One glutamate stands out on this target: an acidic side chain on a strand, with greasy residues close by, and the starting binder already meets it from several directions. The target is a RelE/StbE-family mRNA interferase toxin from Desulfuromonadia, and the binder is a nanobody. Nothing here was tested at the bench: the structures, and every effect on binding, are a model's predictions.

Target sequence: MSFRIIWHKGALNDLKQLDKPVRGRIFEKVETYLSQNPASIGKPLKENLAGMFRYRYGDYRVIYVLDLTDQTMTILEVGHRRAVYRR
Starting binder sequence: QVQLQESGGGLVQPGGSLRLSCAASGSTVRNRVLGWYRQAPGKQREPVAISLDPGDTRYAEPVKGRFTISRDNAQNKVYLQMNSLKPEDTAVYYCWLYLRGLALLSWGQGTQVTVSS

A model of the two together, with the target as the first chain:
Amino acid sequence: MSFRIIWHKGALNDLKQLDKPVRGRIFEKVETYLSQNPASIGKPLKENLAGMFRYRYGDYRVIYVLDLTDQTMTILEVGHRRAVYRR
Amino acid sequence: QVQLQESGGGLVQPGGSLRLSCAASGSTVRNRVLGWYRQAPGKQREPVAISLDPGDTRYAEPVKGRFTISRDNAQNKVYLQMNSLKPEDTAVYYCWLYLRGLALLSWGQGTQVTVSS
């Protein structure tokens, strides 16, 4: 059963900062793929004590929190990050 | 550089109340995702409460209706009001802040809550 998506205002503002094609791809991946199995597809944040997860899409990451009772996931941040080292 | 210090724990009888405080320095609590978790002896840490903003607070099922998370932006503090305490609430309680951009949580040192008759 898929999770209902809630986009927190911080994440919506993050999306507006992205190039339109990237924004569209990330939005689609979250709404149609990540929402299907967000606890297994994403990775818990280190120490996973807040129930928060990270999903990686290329050089971007999506941070979210799950509510298993309501079957909702709230997207908190979408960020671009350059790796410390590259090949 | 972000430091959190919890206080307000103690020994309380079942049915009693405590208010935990968390003082933050090196970062404001304003506009942050923040919360509390707890760890009982021999158990994994578990979430207690999360505040996405002052109007959007969520609680773990065992504490719903009994605990209330809040923040004071002027004092730069986070609170956890704990009512109707039960022996199973006995744990060390930690506050945390989410550090946007870093995708990391900053944690306090914890404060012990013991509920026993």
């Amino acid at each position: 059963m898929s999770f209902r998506i809630i986009w927190h205002k911080g994440a919506l503002n993050d999306l507006k900062q992205l190039d339109k094609p990237v924004r569209g791809r990330i939005f689609e991946k979250v709404e149609t793929y990540l929402s299907q199995n967000p606890a297994s597809i994403g990775k818990p944040l280190k120490e996973n004590l807040a129930g928060m997860f990270r999903y990686r899409y290329g050089d971007y990451r999506v941070i979210y929190v799950l509510d298993l009772t309501d079957q909702t996931m709230t997207i908190l941040e979408v960020g671009h990050r350059r790796a410390v080292y590259r090949r | 550089q972000v430091q959190l210090q919890e206080s307000g724990g103690g020994l309380v009888q079942p049915g009693g109340s405590l208010r935990l405080s968390c003082a933050a320095s090196g970062s404001t609590v304003r506009n942050r995702v923040l919360g509390w978790y707890r760890q009982a002896p021999g158990k994994q840490r578990e979430p207690v409460a999360i505040s996405l903003d002052p109007g959007d607070t969520r609680y773990a099922e065992p504490v719903k209706g009994r605990f209330t998370i809040s923040r004071d932006n002027a004092q730069n503090k986070v609170y956890l009001q704990m009512n109707s305490l039960k022996p199973e609430d006995t744990a060390v309680y930690y506050c945390w802040l989410y550090l946007r951009g870093l995708a990391l949580l900053s944690w306090g040192q914890g404060t012990q809550v013991t509920v026993s008759s």

Residues are numbered straight along each chain, not by an antibody scheme. The glutamate is the target's E77. In the starting model, the binder's Y98 hydrogen-bonds to it, R100 packs against it, and the backbone of G101 bonds to it too. R100 also forms a salt bridge with the target's D14. Nearby, binder residues W96 and Y98 lie against the target's M52, and V33 and L52 cover its L76. Each round below tests a change on the parent sequence, meaning the best design so far.

Problem: The parent sequence is the starting binder, and A103 sits in CDR3. Is the A103M variant predicted to bind the target less well than the parent?

Solution: No, it is predicted to bind better. A103 touches the target's R61 and I63. M103 keeps both and adds E77, G79 and V84, probably because a longer, flexible, nonpolar side chain covers more of this mostly greasy patch. A103M joins the parent sequence.

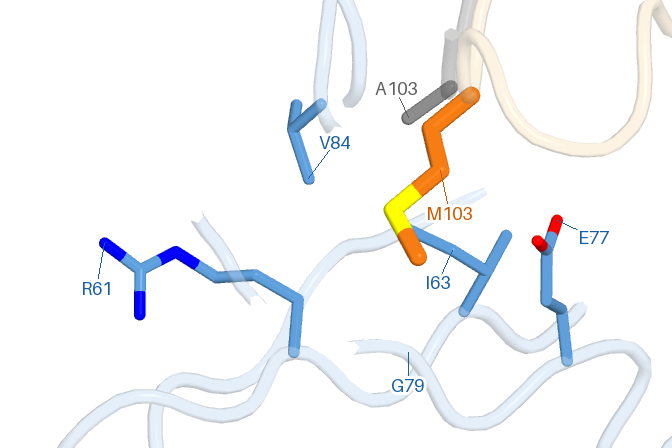
Close-up of A103M, with the old side chain gray, the new one orange and the target's R61, I63, E77, G79 and V84 blue. In every panel, a dashed line is a polar contact in that particular model; only those that persist from model to model count as bonds in the text.

Problem: R58 is in CDR2. Is the binder predicted to bind better or worse after R58F?

Solution: Much worse, according to the model. R58 hydrogen-bonds to the target's T74. F58 cannot make that bond through its side chain, and it only grazes T74 and D67. The likely cost is a polar contact given up with little packing in return, at least in this pose. The parent keeps R58.

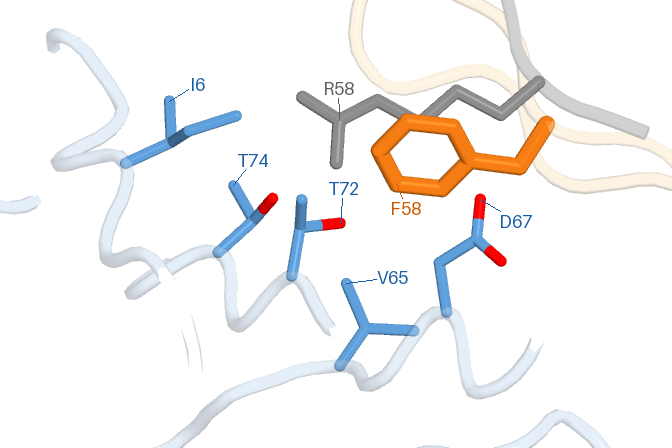
Close-up of R58F, with the target's I6, V65, D67, T72 and T74.

Problem: L102 is the CDR3 neighbor of M103. How would you describe the predicted impact of L102F on binding?

Solution: Negative, most likely. L102 rests on the target's R87, whereas F102 packs on R61, I63, E77, G79 and V84, the very residues M103 already covers. Meanwhile R100 loses its hydrogen bond to the backbone of the target's G10, and P47 loses its contact with A50. The bulky ring's new contacts apparently don't repay those losses. L102 stays.

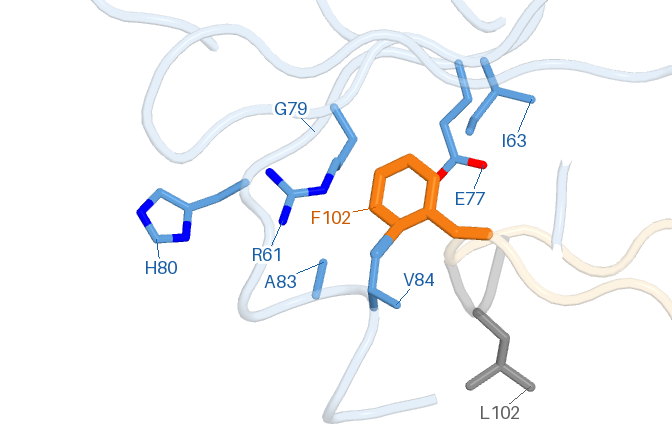
Close-up of L102F, with the target's R61, I63, E77, G79, H80, A83 and V84.

Problem: Position 103 now carries methionine. Tell me plainly whether M103N helps or harms the binder's predicted binding.

Solution: It harms it, and the predicted loss is large. Of M103's five target contacts, N103 keeps only R61, and P47 drops away from A50. A shorter, polar side chain is presumably a poor partner for I63 and V84. M103 stays.

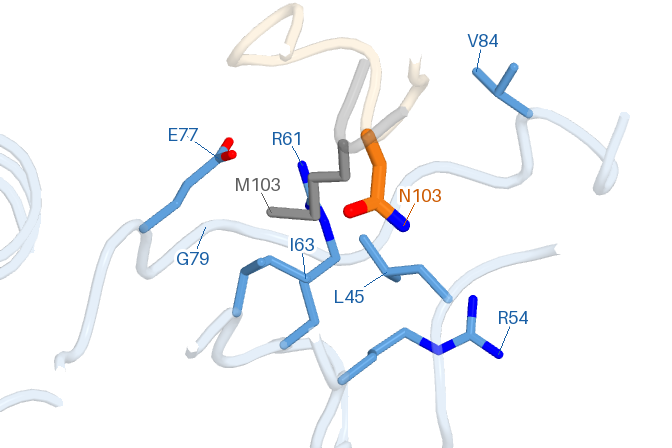
Close-up of M103N, with the target's L45, R54, R61, I63, E77, G79 and V84.

Problem: Back to L102 in CDR3. Statement: L102Y is expected to impair recognition of the target. True?

Solution: Not true; recognition is expected to hold steady. L102's contact with the target's R87 goes, and Y102 makes only a glancing one with V84. The contact with R87 seems to matter little. The parent is unchanged.

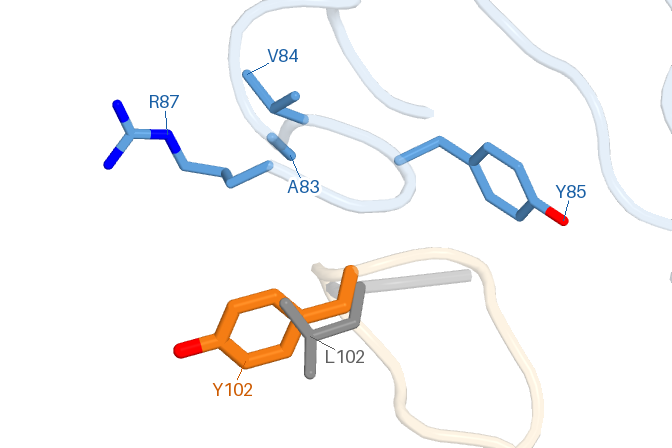
Close-up of L102Y, with the target's A83, V84, Y85 and R87.

Problem: The same position can be trimmed to something small and polar. I was wondering whether you might tell me if the L102S change is predicted to make this a weaker binder of the target.

Solution: Not weaker, just equivalent, the model suggests. S102 has no lasting contact with the target, so the packing on R87 disappears at no visible cost. L102 remains in the parent.

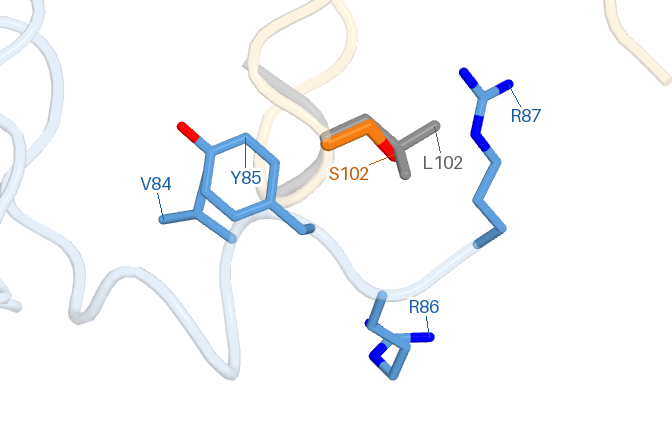
Close-up of L102S, with the target's V84, Y85, R86 and R87.

Problem: Now M103 loses its side chain altogether. Is the M103G variant predicted to bind the target less well than the parent?

Solution: Yes, less well, by prediction. G103 only brushes the target's L45, R54 and R61, and R100 no longer packs on G10. There are gains, as Y98 reaches L45 and the backbone of G101 bonds to R61, but they don't appear to make up for the missing nonpolar side chain. M103 stays.

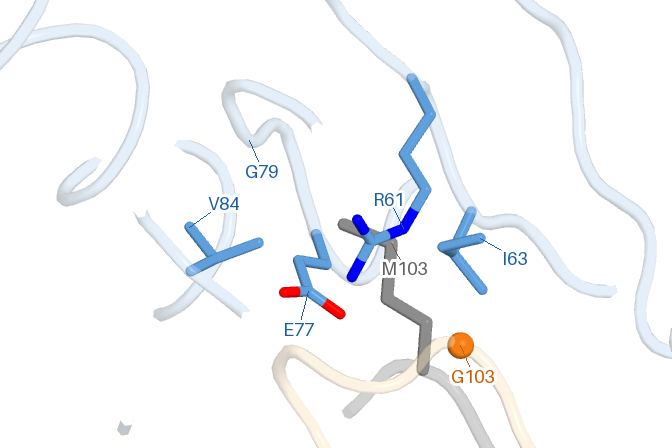
Close-up of M103G, with the target's R61, I63, E77, G79 and V84.

Problem: L102 can also become a shorter, branched residue. Is the binder predicted to bind better or worse after L102V?

Solution: Neither; predicted binding is similar. V102 swaps the target's R87 for its neighbor Y85, and R100 loses its packing on G10 while keeping its other contacts. One modest nonpolar contact replaces another. The parent keeps L102.

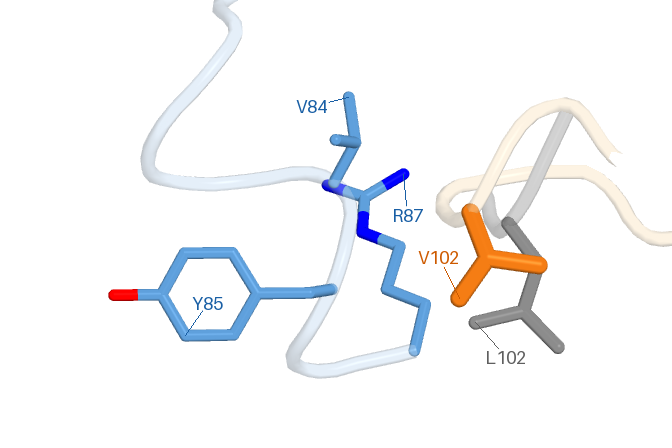
Close-up of L102V, with the target's V84, Y85 and R87.

Problem: L102 can instead become a more flexible nonpolar residue. How would you describe the predicted impact of L102M on binding?

Solution: Negligible, most likely. M102 finds no settled place on the target, and P47 loses A50 while M103 loses V84. The contacts alone might suggest a small penalty, yet the model predicts none. L102 stays.

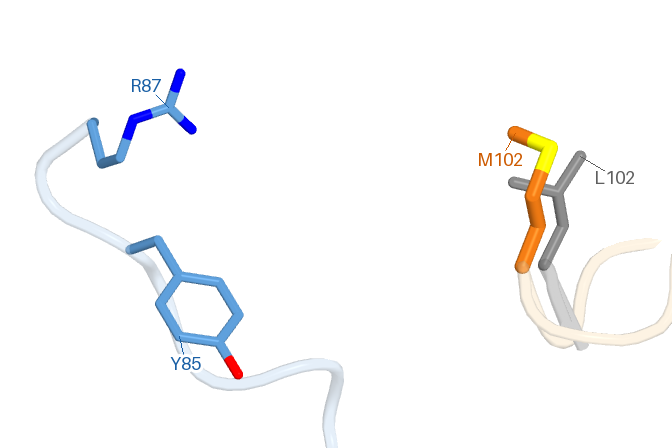
Close-up of L102M, with the target's Y85 and R87.

Problem: L104 lies further along CDR3. Tell me plainly whether L104T helps or harms the binder's predicted binding.

Solution: It helps, the model predicts. L104 has no steady contact with the target, and T104 merely grazes K46. That is too little to explain the gain, so the reason stays open. L104T joins A103M in the parent sequence.

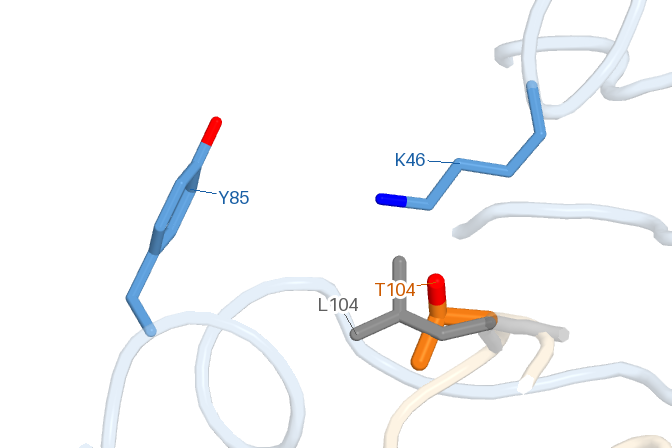
Close-up of L104T, with the target's K46 and Y85.

Problem: Three substitutions arrive together: D53Q and R58F in CDR2, and L105S in CDR3. Statement: D53Q, R58F and L105S are expected to impair recognition of the target. True?

Solution: Not true; recognition is predicted to improve greatly. The binder's pose shifts. D53 barely met the target's H8, whereas Q53 packs on it and hydrogen-bonds to the backbone of W7 and K9. R58's bond to T74 is lost, but F58 now packs on V65. L105 lay on K46 and M52, while S105 packs on N48 and bonds to its backbone. Elsewhere, Y37 gains a hydrogen bond to the backbone of A50, and R45 lets go of L49. More polar partners may help, but this round cannot divide the credit. All three substitutions are carried forward.

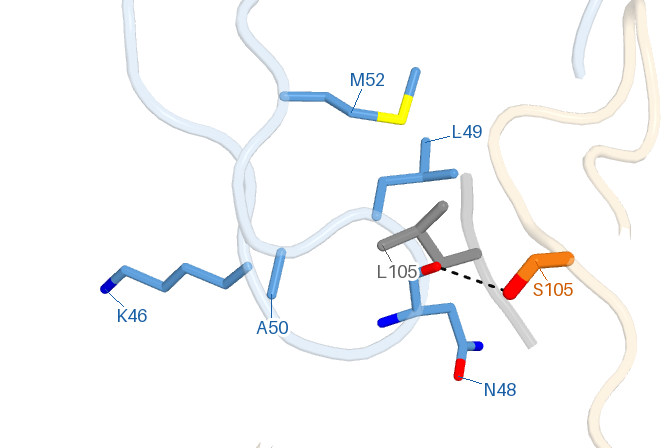
Close-up of L105S, with the target's K46, N48, L49, A50 and M52.

Problem: One of those three can be reversed alone, at CDR2 position 53. I was wondering whether you might tell me if the Q53D change is predicted to make this a weaker binder of the target.

Solution: Yes, a weaker binder, in the model's view. Q53's side-chain bonds to the backbone of W7 and K9 vanish, leaving D53 with a bond from its own backbone to H8. D56 also loses its hydrogen bond to T74. Glutamine's longer, uncharged side chain seems the better fit here. Q53 stays.

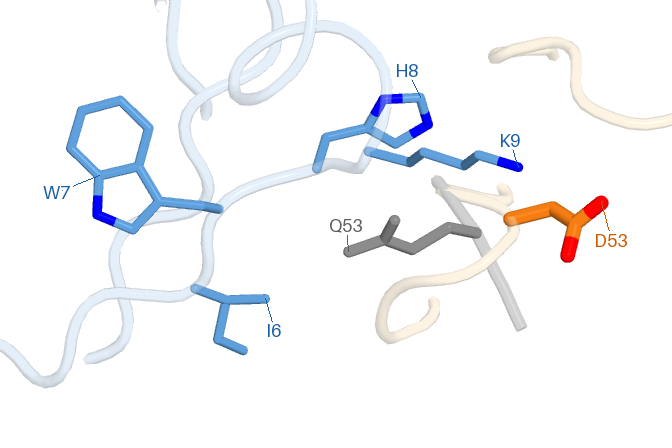
Close-up of Q53D, with the target's I6, W7, H8 and K9.

Problem: R100 sits in the middle of CDR3. Is the R100I variant predicted to bind the target less well than the parent?

Solution: Yes, far less well, by prediction. R100 forms a salt bridge with the target's D14, hydrogen-bonds to the backbone of G10 and L76, and packs on G10 and E77. I100 only skims E77. Isoleucine has no charge to offer two acidic residues, which probably explains much of the loss. R100 stays.

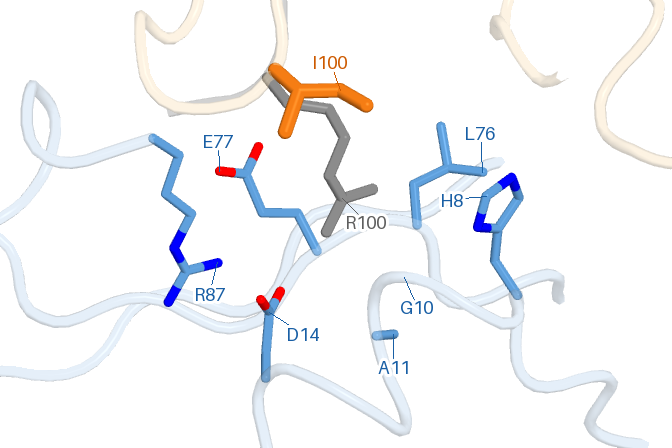
Close-up of R100I, with the target's H8, G10, A11, D14, L76, E77 and R87.

Problem: Another trio: D56T and F58Y in CDR2, with S105L in CDR3. Is the binder predicted to bind better or worse after D56T, F58Y and S105L?

Solution: Much worse, according to the prediction. The pose shifts again. T56 loses D56's packing on I6 and its hydrogen bond to T74. Y58 gives up V65 for passing touches on I6, D67 and T74. L105 trades S105's contacts with N48 for packing on M52, and Y37 loses A50. Lost polar contacts probably contribute, but the blame can't be assigned to any one change. The parent stands.

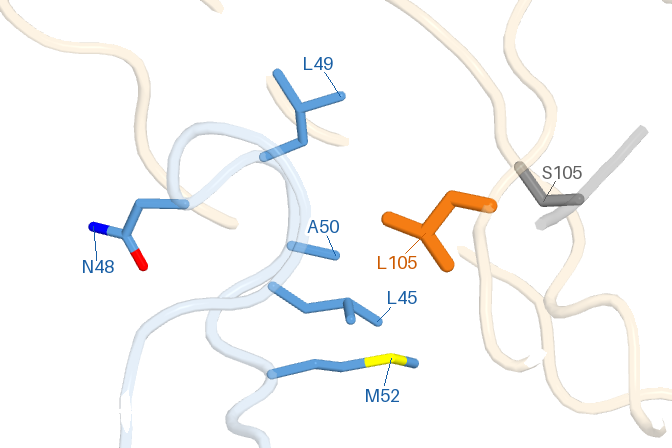
Close-up of S105L, with the target's L45, N48, L49, A50 and M52.

Problem: S105 can also become threonine, on its own. How would you describe the predicted impact of S105T on binding?

Solution: Strongly negative, most likely. Oddly, T105 keeps both the packing on N48 and the hydrogen bond to its backbone. The losses are next door: W96 and T104 each drop a hydrogen bond to N48, and M103 leaves L45 for E77. Threonine's extra bulk may disturb these neighbors. S105 stays.

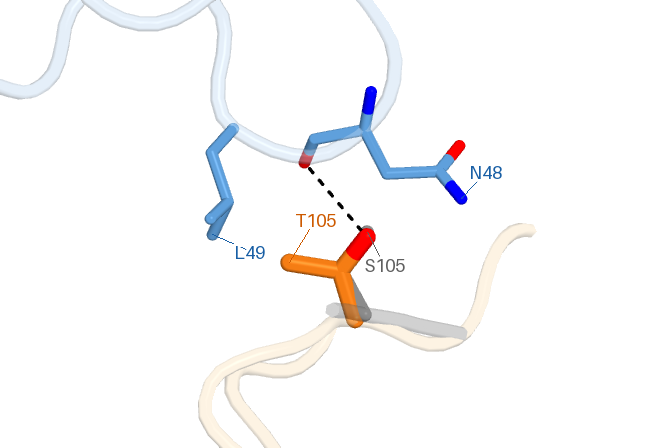
Close-up of S105T, with the target's N48 and L49.

Problem: V33 is in CDR1. Tell me plainly whether V33D helps or harms the binder's predicted binding.

Solution: It harms it, with a large predicted loss. V33 packs on the target's H8 and L76. D33 gains a hydrogen bond to H8 but abandons L76, and a charged group is a poor match for that leucine. Y37 also loses A50, and P47 loses G51. New contacts from L52, Y98 and R100 don't appear to compensate. V33 stays.

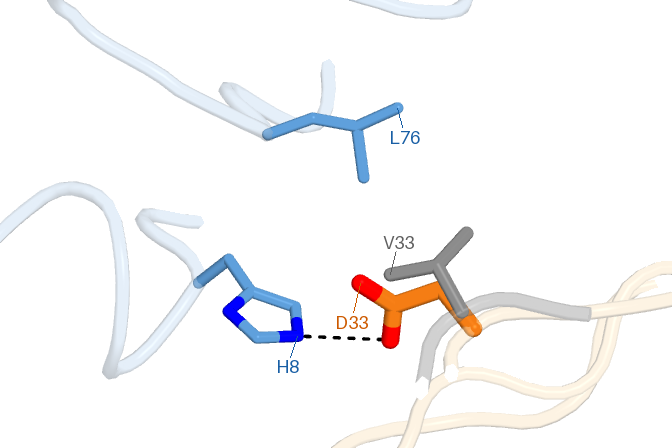
Close-up of V33D, with the target's H8 and L76.

The overall best is therefore the parent sequence with A103M, L104T, D53Q, R58F and L105S, predicted to bind far better than the starting binder.

Final binder sequence: QVQLQESGGGLVQPGGSLRLSCAASGSTVRNRVLGWYRQAPGKQREPVAISLQPGDTFYAEPVKGRFTISRDNAQNKVYLQMNSLKPEDTAVYYCWLYLRGLMTSSWGQGTQVTVSS

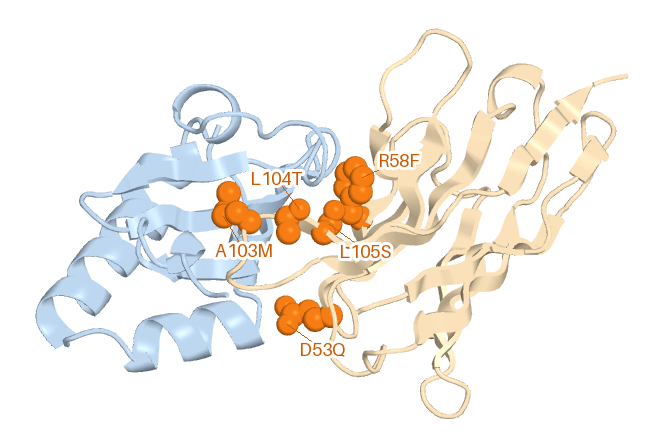
The whole final complex, with the target pale blue, the binder pale orange and the side chains that differ from the start shown as orange spheres.

What does this target want from a binder? The predictions favor an arginine at position 100, where its charge can meet D14 and its side chain can lie along E77. At 103 they favor a long, flexible, nonpolar side chain over I63 and V84: methionine beats alanine, asparagine and glycine. Position 33 should stay nonpolar against L76, and aspartate there is best avoided.

Around the loop at N48, serine at 105 looks best kept. Even threonine is predicted to cost a lot, while leucine was only tried there alongside other changes. At 53, glutamine is favored over aspartate for reaching the backbone of W7 and K9. Position 58 depends on the pose: phenylalanine alone is predicted to hurt in the earlier one, yet belongs to the best design, where it meets V65. Threonine at 104 is favored for reasons the contacts don't show. Position 102 is forgiving, although phenylalanine is best avoided there.